A surface that sets charged side chains beside oily ones poses a double problem: a binder must cover the hydrocarbon without stripping water from charges it cannot partner. The largely helical site considered here, on competence protein ComFB from Alicyclobacillus, was such a surface, and the binder was an antibody Fv.

Target sequence: MPIVNVTEQLATQLLQDSEIYDLLKCKCEQCISDVLAMALNRLPARYVTTDTGRVFVNASYYLHPQLQSDIVTELTRSALQVSSHPHHAQQPKVADTP

Starting design: VH: QVQLVQSGAEVKKPGASVKVSCKASGYTNTHYSINWVRQAPGQGLEWMGWIVPLGDYANYAQKVQGRVTMTADTSTSTAYMDLRSLRSDDTAVYYCARVDLVSKVTGMHVWGQGTTVTVSS VL: DIVMTQTPLSLSVTPGQPASISCKSSQSFVESNGDIRLYWYLQKPGQPPQLLIYKLSNRASGVPDRFSGSGSGTDFTLKISRVEAEDVGIYYCMQALQIPFTFGQGTKVEIK

Predicted structure:
């Protein structure tokens, strides 16, 4: 029976689906992961079990306004920090031959 | 419903500074950016930068880097754009525009009325 | 900086006829989440710009369904299925793929 961290799933979704994503100068996988890691380390985990391997996104418990606001705040703060000190803003690798 | 009201028109000489205000009224939250976009007479739109009041952090287009400061006062729901060392090619209408960071509708969906800045000797 | 190039720069349309505006970017829109952060704005005479289309094809609130956006890669299109008198103004595409955000030059739409 898989377990899922609902806070991580909500944060991941919000980062990719919102205008917070556009605050980033670099949107590579590493910069996205840095934002998520920073934000999640400042947010409470919410582990659930799932019978189908799916997150139950309609659960009003996981959409509590305070949790959503906290996720948005920490994602925004983390995105601004990563954007000001990105891992590869000064030397982005242009597309290489494989 | 949010509305943005900007300060009035300004006439300046080269070398002066201008500070344009952008006050939000109606419903406001802390999860937004204020973008500044200018339009020279008969020309297109030029993005100048944004400020995110939550983080007190701004990012500027390279063309105006070093001459512009964008700030926000969350207690008055007012954003400011301060452009220094004005030149005649800074003559434009300056718009503020709000992006809600977590809205279903994304992009600059609320705009101020514009502030005309004229730089002439 | 990503350059956005619009064609045509001016368009004179008989009322009720379709119109199509092209927007080309200097860089392909490849996002990890599959979103295409391309936007269309309309600036009616004497007014500030207003949002028409966000994220390629989504109409903003109050925008009639005669407006549609599409495209992929570097090529994007705004279509107006039946131009009306209220559609007069200058249309701008904008990219939000990377900072600085950049607009096309604008396409002026007039009624013939």

All structures and outcomes here were computed rather than measured, so real binding may differ. Binder residues are marked HC (heavy chain) or LC (light chain) and numbered sequentially along each chain. Each mutant was built on the current lead, initially the starting design, and compared with it.

## Mutant 1: LC A96G

With LC A96G engineered into CDR-L3, the antibody was predicted to be a looser partner. Glycine removes a methyl group and frees the backbone, but neither version could be placed reliably on the target, so no contact explained the loss.

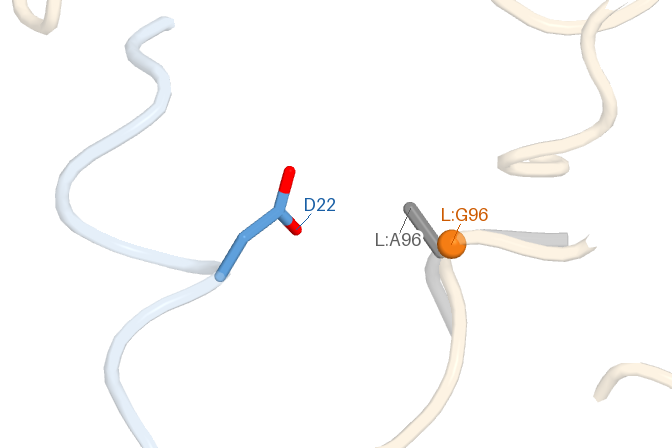
LC A96G, with the old side chain in gray, the new residue in orange and target D22 in blue. Dashes in these pictures mark polar contacts in a single prediction; the text counts only contacts that most of the models share.

## Mutant 2: HC L101I

I'd call HC L101I, in CDR-H3, a predicted loser for binding. Isoleucine moves the branch closer to the backbone, which may have suited the loop less well, though the binding geometry remained uncertain.

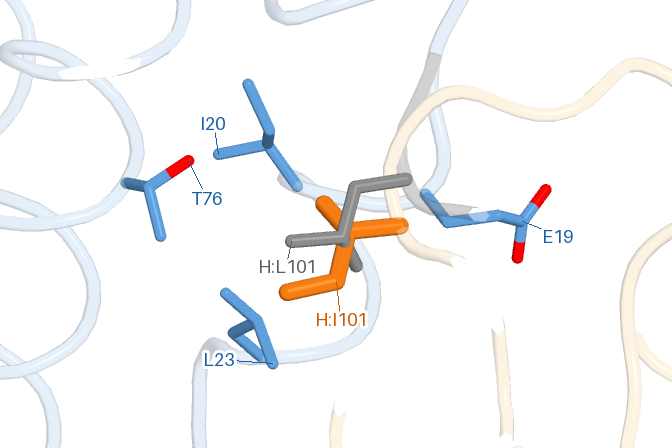
HC L101I with target E19, I20, L23 and T76.

## Mutant 3: HC G107Q

Modelled binding with HC G107Q held about level. The new CDR-H3 glutamine found no consistent partner on the target, and the substitution was not kept.

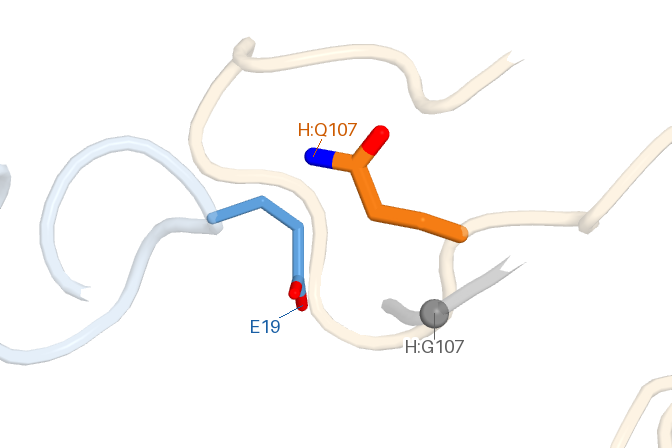
HC G107Q with target E19, the old binder laid onto the new pose.

## Mutant 4: HC V102I

HC V102I likely disfavored complex formation, according to the prediction. It enlarged a CDR-H3 side chain by one carbon, but without a dependable structure the cause stayed open.

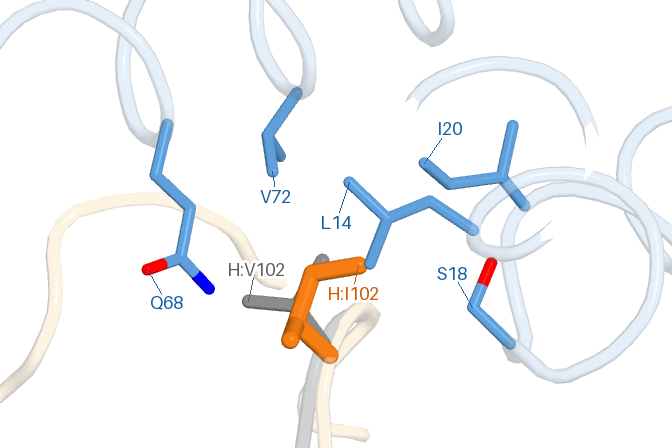
HC V102I with target L14, S18, I20, Q68 and V72.

## Mutant 5: LC R37Y

The target was expected to find a looser partner in LC R37Y. This exchanged a positive charge in CDR-L1 for a neutral aromatic ring, though neither complex was defined well enough to show what was lost.

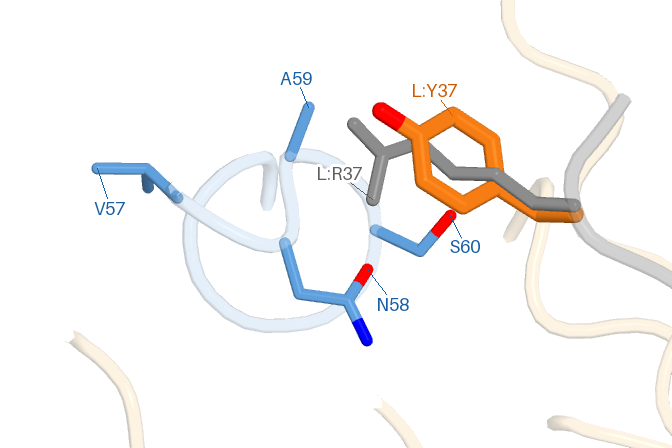
LC R37Y with target V57, N58, A59 and S60, the old binder laid onto the new pose.

## Mutant 6: LC F101Y

I'd call LC F101Y neutral for predicted binding. Adding a hydroxyl to this CDR-L3 ring left the antibody's placement unresolved, and phenylalanine stayed.

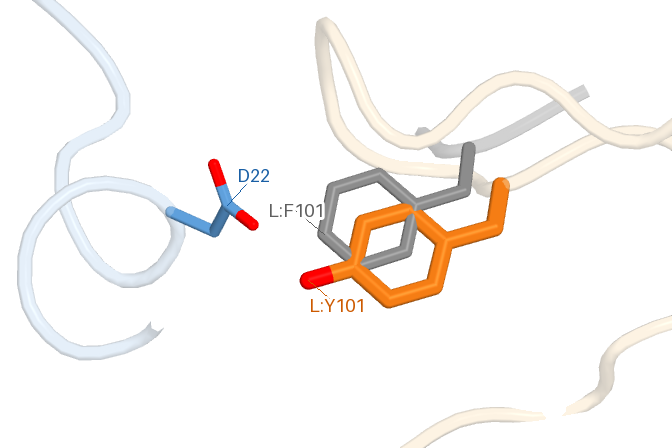
LC F101Y with target D22.

## Mutant 7: HC W50D

Computed binding worsened with HC W50D. A small acid in place of the large CDR-H2 ring plausibly sacrificed hydrophobic surface, although there were no trustworthy contacts to compare.

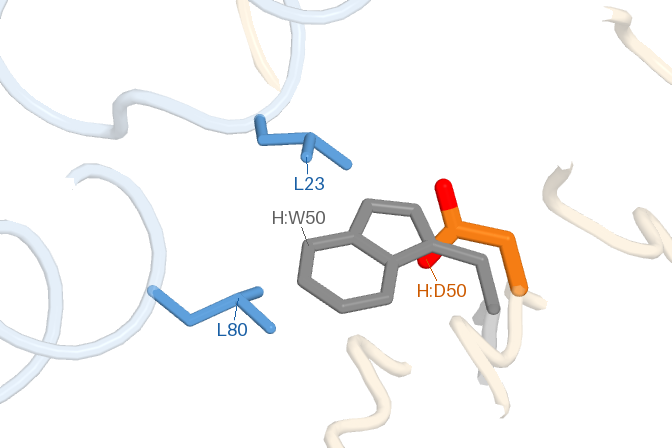
HC W50D with target L23 and L80.

## Mutant 8: HC V52I

HC V52I, also in CDR-H2, was predicted to disfavor complex formation. The extra bulk may have been unwelcome, but neither version settled convincingly onto the target.

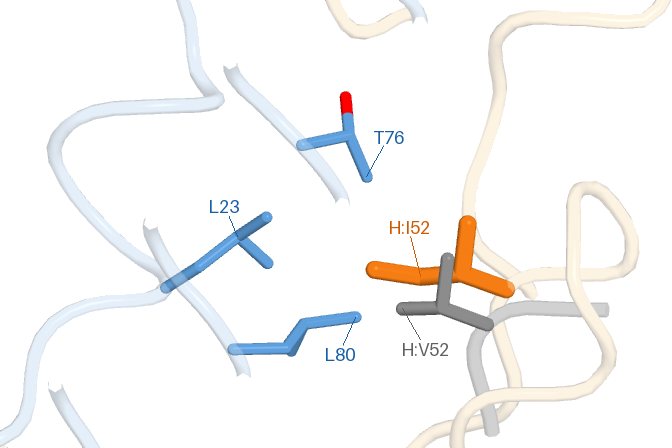
HC V52I with target L23, T76 and L80.

## Mutant 9: HC H31M

Building HC H31M into CDR-H1 gave a looser modelled partner. Methionine lacks histidine's hydrogen-bonding ring nitrogens, a possible cost that the uncertain structures could not confirm.

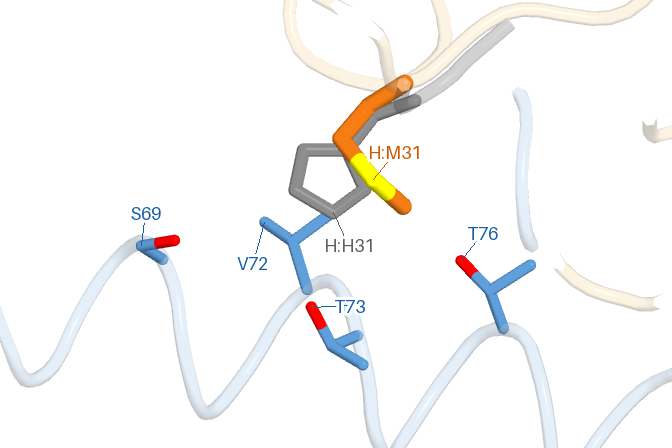
HC H31M with target S69, V72, T73 and T76.

## Mutant 10: HC D100N and HC V102L

I'd call HC D100N with HC V102L a losing pair for predicted binding. One removed a charge from CDR-H3 and the other lengthened a hydrophobic side chain there. Their effects could not be separated, and no reliable complex emerged. The starting design remained the current lead.

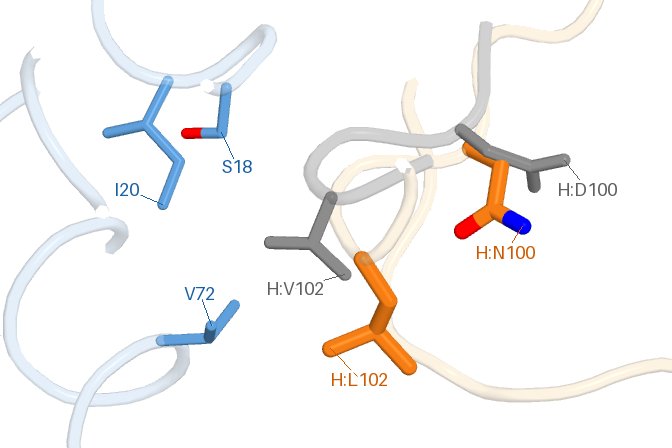
HC D100N and HC V102L with target S18, I20 and V72.

## Mutant 11: LC A96T

Predicted binding improved with LC A96T. Whereas the alanine version had no well-defined placement, threonine lay against target D22 and hydrogen-bonded to it. A hydroxyl is a good donor for a carboxylate, which probably explained its advantage over both alanine and glycine. This mutant became the current lead.

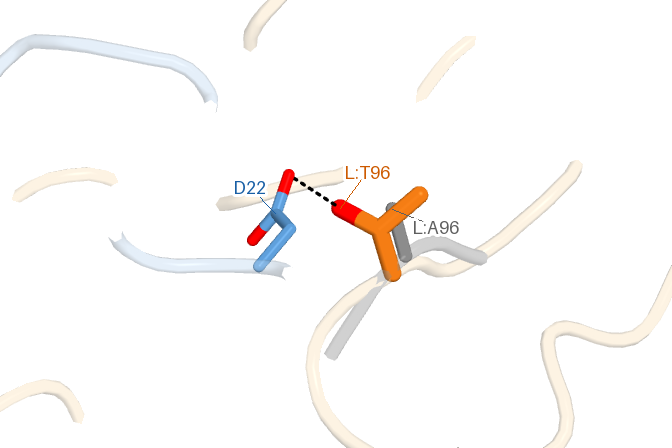
LC A96T with target D22.

## Mutant 12: HC V52F

HC V52F was computed to disfavor complex formation strongly. Valine had rested against target L23 and L80; with phenylalanine, the antibody could no longer be positioned with confidence. Since isoleucine had also fared worse, the space beside these leucines seemed to suit a small side chain.

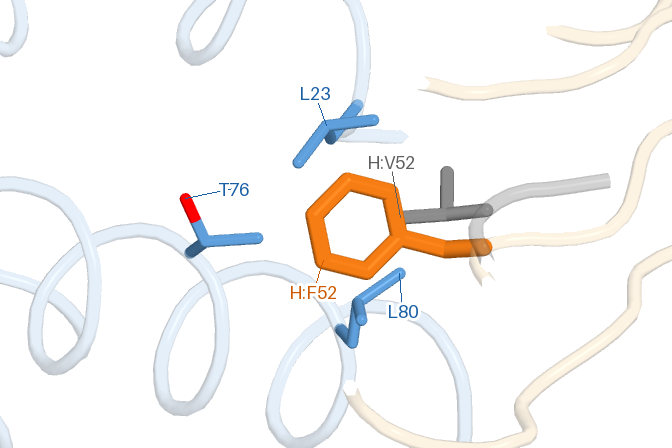
HC V52F with target L23, T76 and L80.

## Mutant 13: LC I99Q

With LC I99Q in CDR-L3, the target was expected to find an essentially unchanged partner. Isoleucine had leaned on target K25, whereas glutamine hydrogen-bonded to the backbone of target D22 and L23. Further hydrogen bonds joined HC N59 to target K25, the HC G107 backbone to target E19, and the LC T96 backbone to target K27. Polar groups give up water to form such bonds, so the trade may merely have broken even. The substitution was not kept.

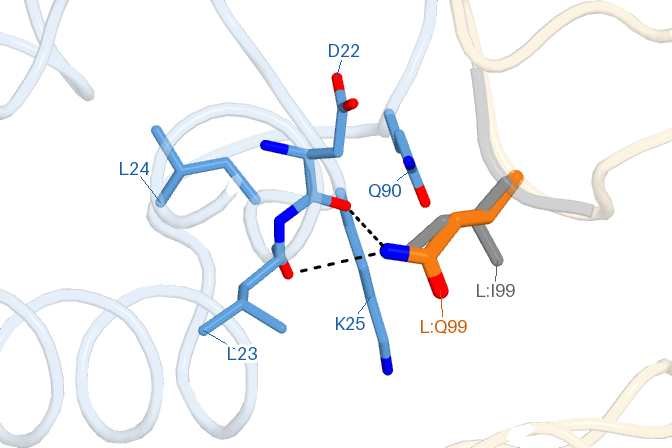
LC I99Q with target D22, L23, L24, K25 and Q90.

## Mutant 14: LC D35I

I'd call LC D35I a predicted winner for binding. The CDR-L1 aspartate had sat close to target D17, one negative charge facing another, while isoleucine packed against that same residue. LC R37 also gained a salt bridge to target E19, and the HC G107 backbone a hydrogen bond to it. Relief of repulsion was a likely cause, perhaps helped by the new packing. LC D35I joined LC A96T in the current lead.

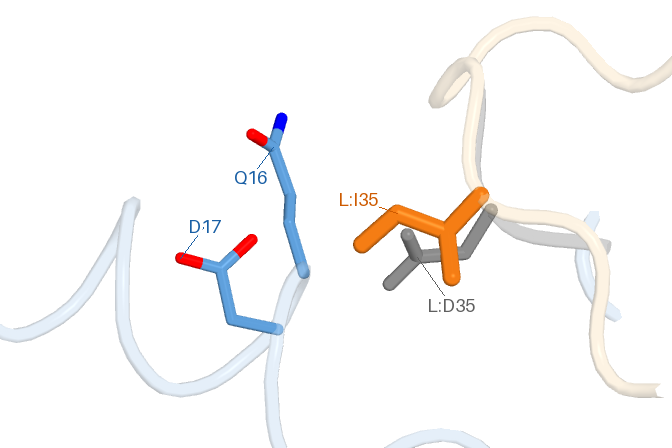
LC D35I with target Q16 and D17.

## Mutant 15: LC T96V

Modelled binding worsened with LC T96V. Valine has nearly threonine's shape, with a methyl in place of the hydroxyl. It still touched target D22, but the hydrogen bond disappeared, as did the packing of LC F101 against that aspartate. This supported the inference that the hydroxyl mattered, and threonine stayed.

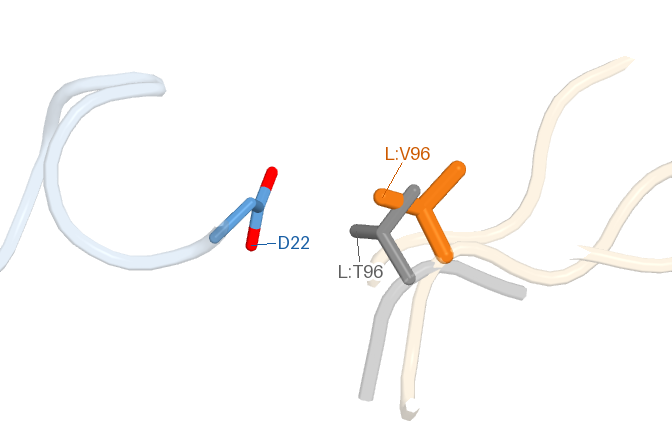
LC T96V with target D22.

## Mutant 16: LC R37L

LC R37L was predicted to disfavor complex formation heavily. Arginine had formed salt bridges with target E19 and D22, hydrogen-bonded to the backbone of target Q16 and S18, and lain against target Y21 and D22. Leucine could supply none of the polar bonds, and no dependable complex remained. Together with the earlier tyrosine result, this suggested a need for arginine's charge and hydrogen-bond donors.

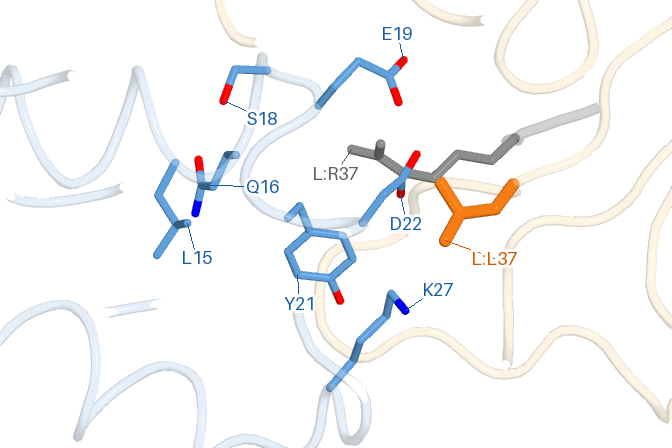
LC R37L with target Q16, S18, E19, Y21 and D22.

## Mutant 17: HC Y57F and HC V102I

Engineering in both HC Y57F and HC V102I made a far looser predicted partner. In CDR-H2, phenylalanine kept tyrosine's packing against target L80 and S84. In CDR-H3, isoleucine kept valine's contact with target V72 but lost the one with target I20. HC V102I alone had hurt the starting design, so it may have contributed, but these modest contact changes did not explain so large a drop.

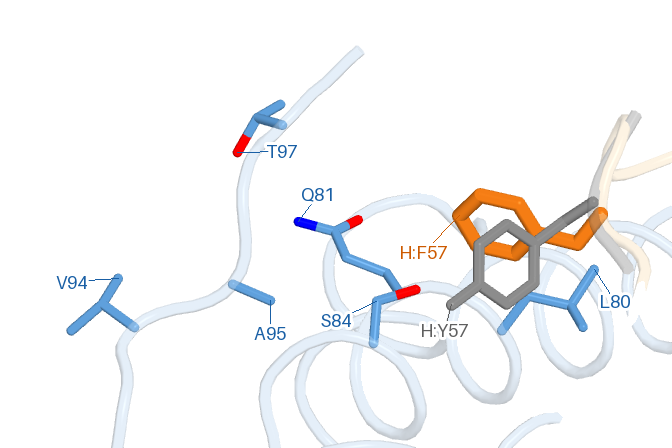
HC Y57F with target residues including L80, Q81 and S84.

## Mutant 18: HC S33T and HC G55F

I'd call HC S33T with HC G55F a winning pair for predicted binding. In CDR-H1, serine had made no lasting contact, and threonine only grazed target L23. In CDR-H2, glycine had just brushed target L80, whereas phenylalanine spread across target T76, R77 and L80.

Other contacts shifted too. HC H31 gained packing against target S69, and HC L101 against target I20. HC Y57 exchanged its packing against target S84 for a hydrogen bond, and HC L54 lost its contacts with target T73 and T76. Covering the helix with an aromatic ring was a plausible source of the gain, but neither substitution was tried alone. Both were kept.

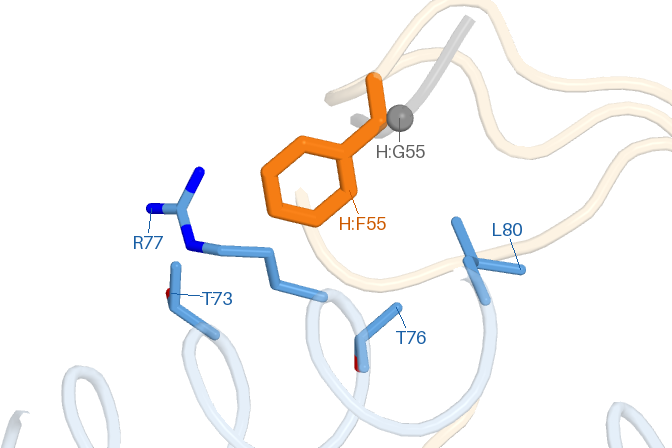
HC G55F with target T73, T76, R77 and L80.

## What this target wants

Mutant 18 was the best design overall, carrying LC A96T, LC D35I, HC S33T and HC G55F. Its predicted binding was far better than the starting design's, although its interface was modelled with only moderate confidence.

Final design: VH: QVQLVQSGAEVKKPGASVKVSCKASGYTNTHYTINWVRQAPGQGLEWMGWIVPLFDYANYAQKVQGRVTMTADTSTSTAYMDLRSLRSDDTAVYYCARVDLVSKVTGMHVWGQGTTVTVSS VL: DIVMTQTPLSLSVTPGQPASISCKSSQSFVESNGIIRLYWYLQKPGQPPQLLIYKLSNRASGVPDRFSGSGSGTDFTLKISRVEAEDVGIYYCMQTLQIPFTFGQGTKVEIK

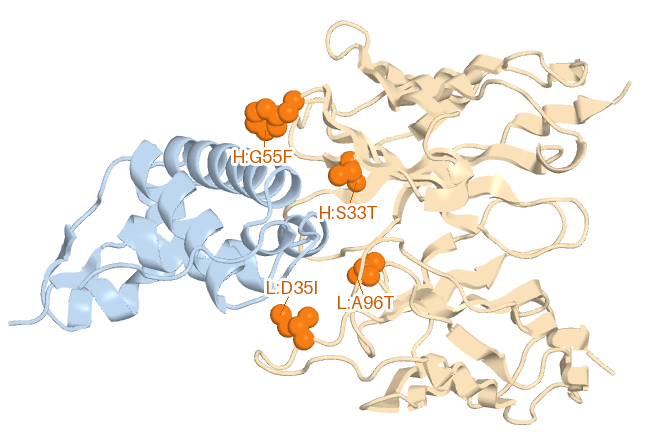
The final complex, with the target pale blue, the binder pale orange and side chains that differ from the start as orange spheres.

At the target's acidic stretch, the predictions favored positive charges and hydrogen-bond donors. In the final model, LC R37 formed a salt bridge with target D22 and LC K55 with target E19. Hydroxyls joined them: LC T96 at target D22, and LC Y39 and HC T106 at target E19. Beside target D17, uncharged LC I35 was preferred to an acid.

On the hydrophobic surface, the predictions favored closely fitted nonpolar groups. HC W50 and the small HC V52 met target L23 and L80, HC L101 covered target I20 and L23, and HC V102 met target L14 and V72. The rings of HC F55 and HC Y57 lay against target L80, while HC H31 and HC Y57 added hydrogen bonds to target T73 and S84, respectively.

The predictions argued against an acid at LC 35 or HC 50, against losing the arginine at LC 37 or the hydroxyl at LC 96, and against enlarging HC V52 or HC V102. Extra hydrogen bonds alone, as at LC 99, did not ensure a predicted gain.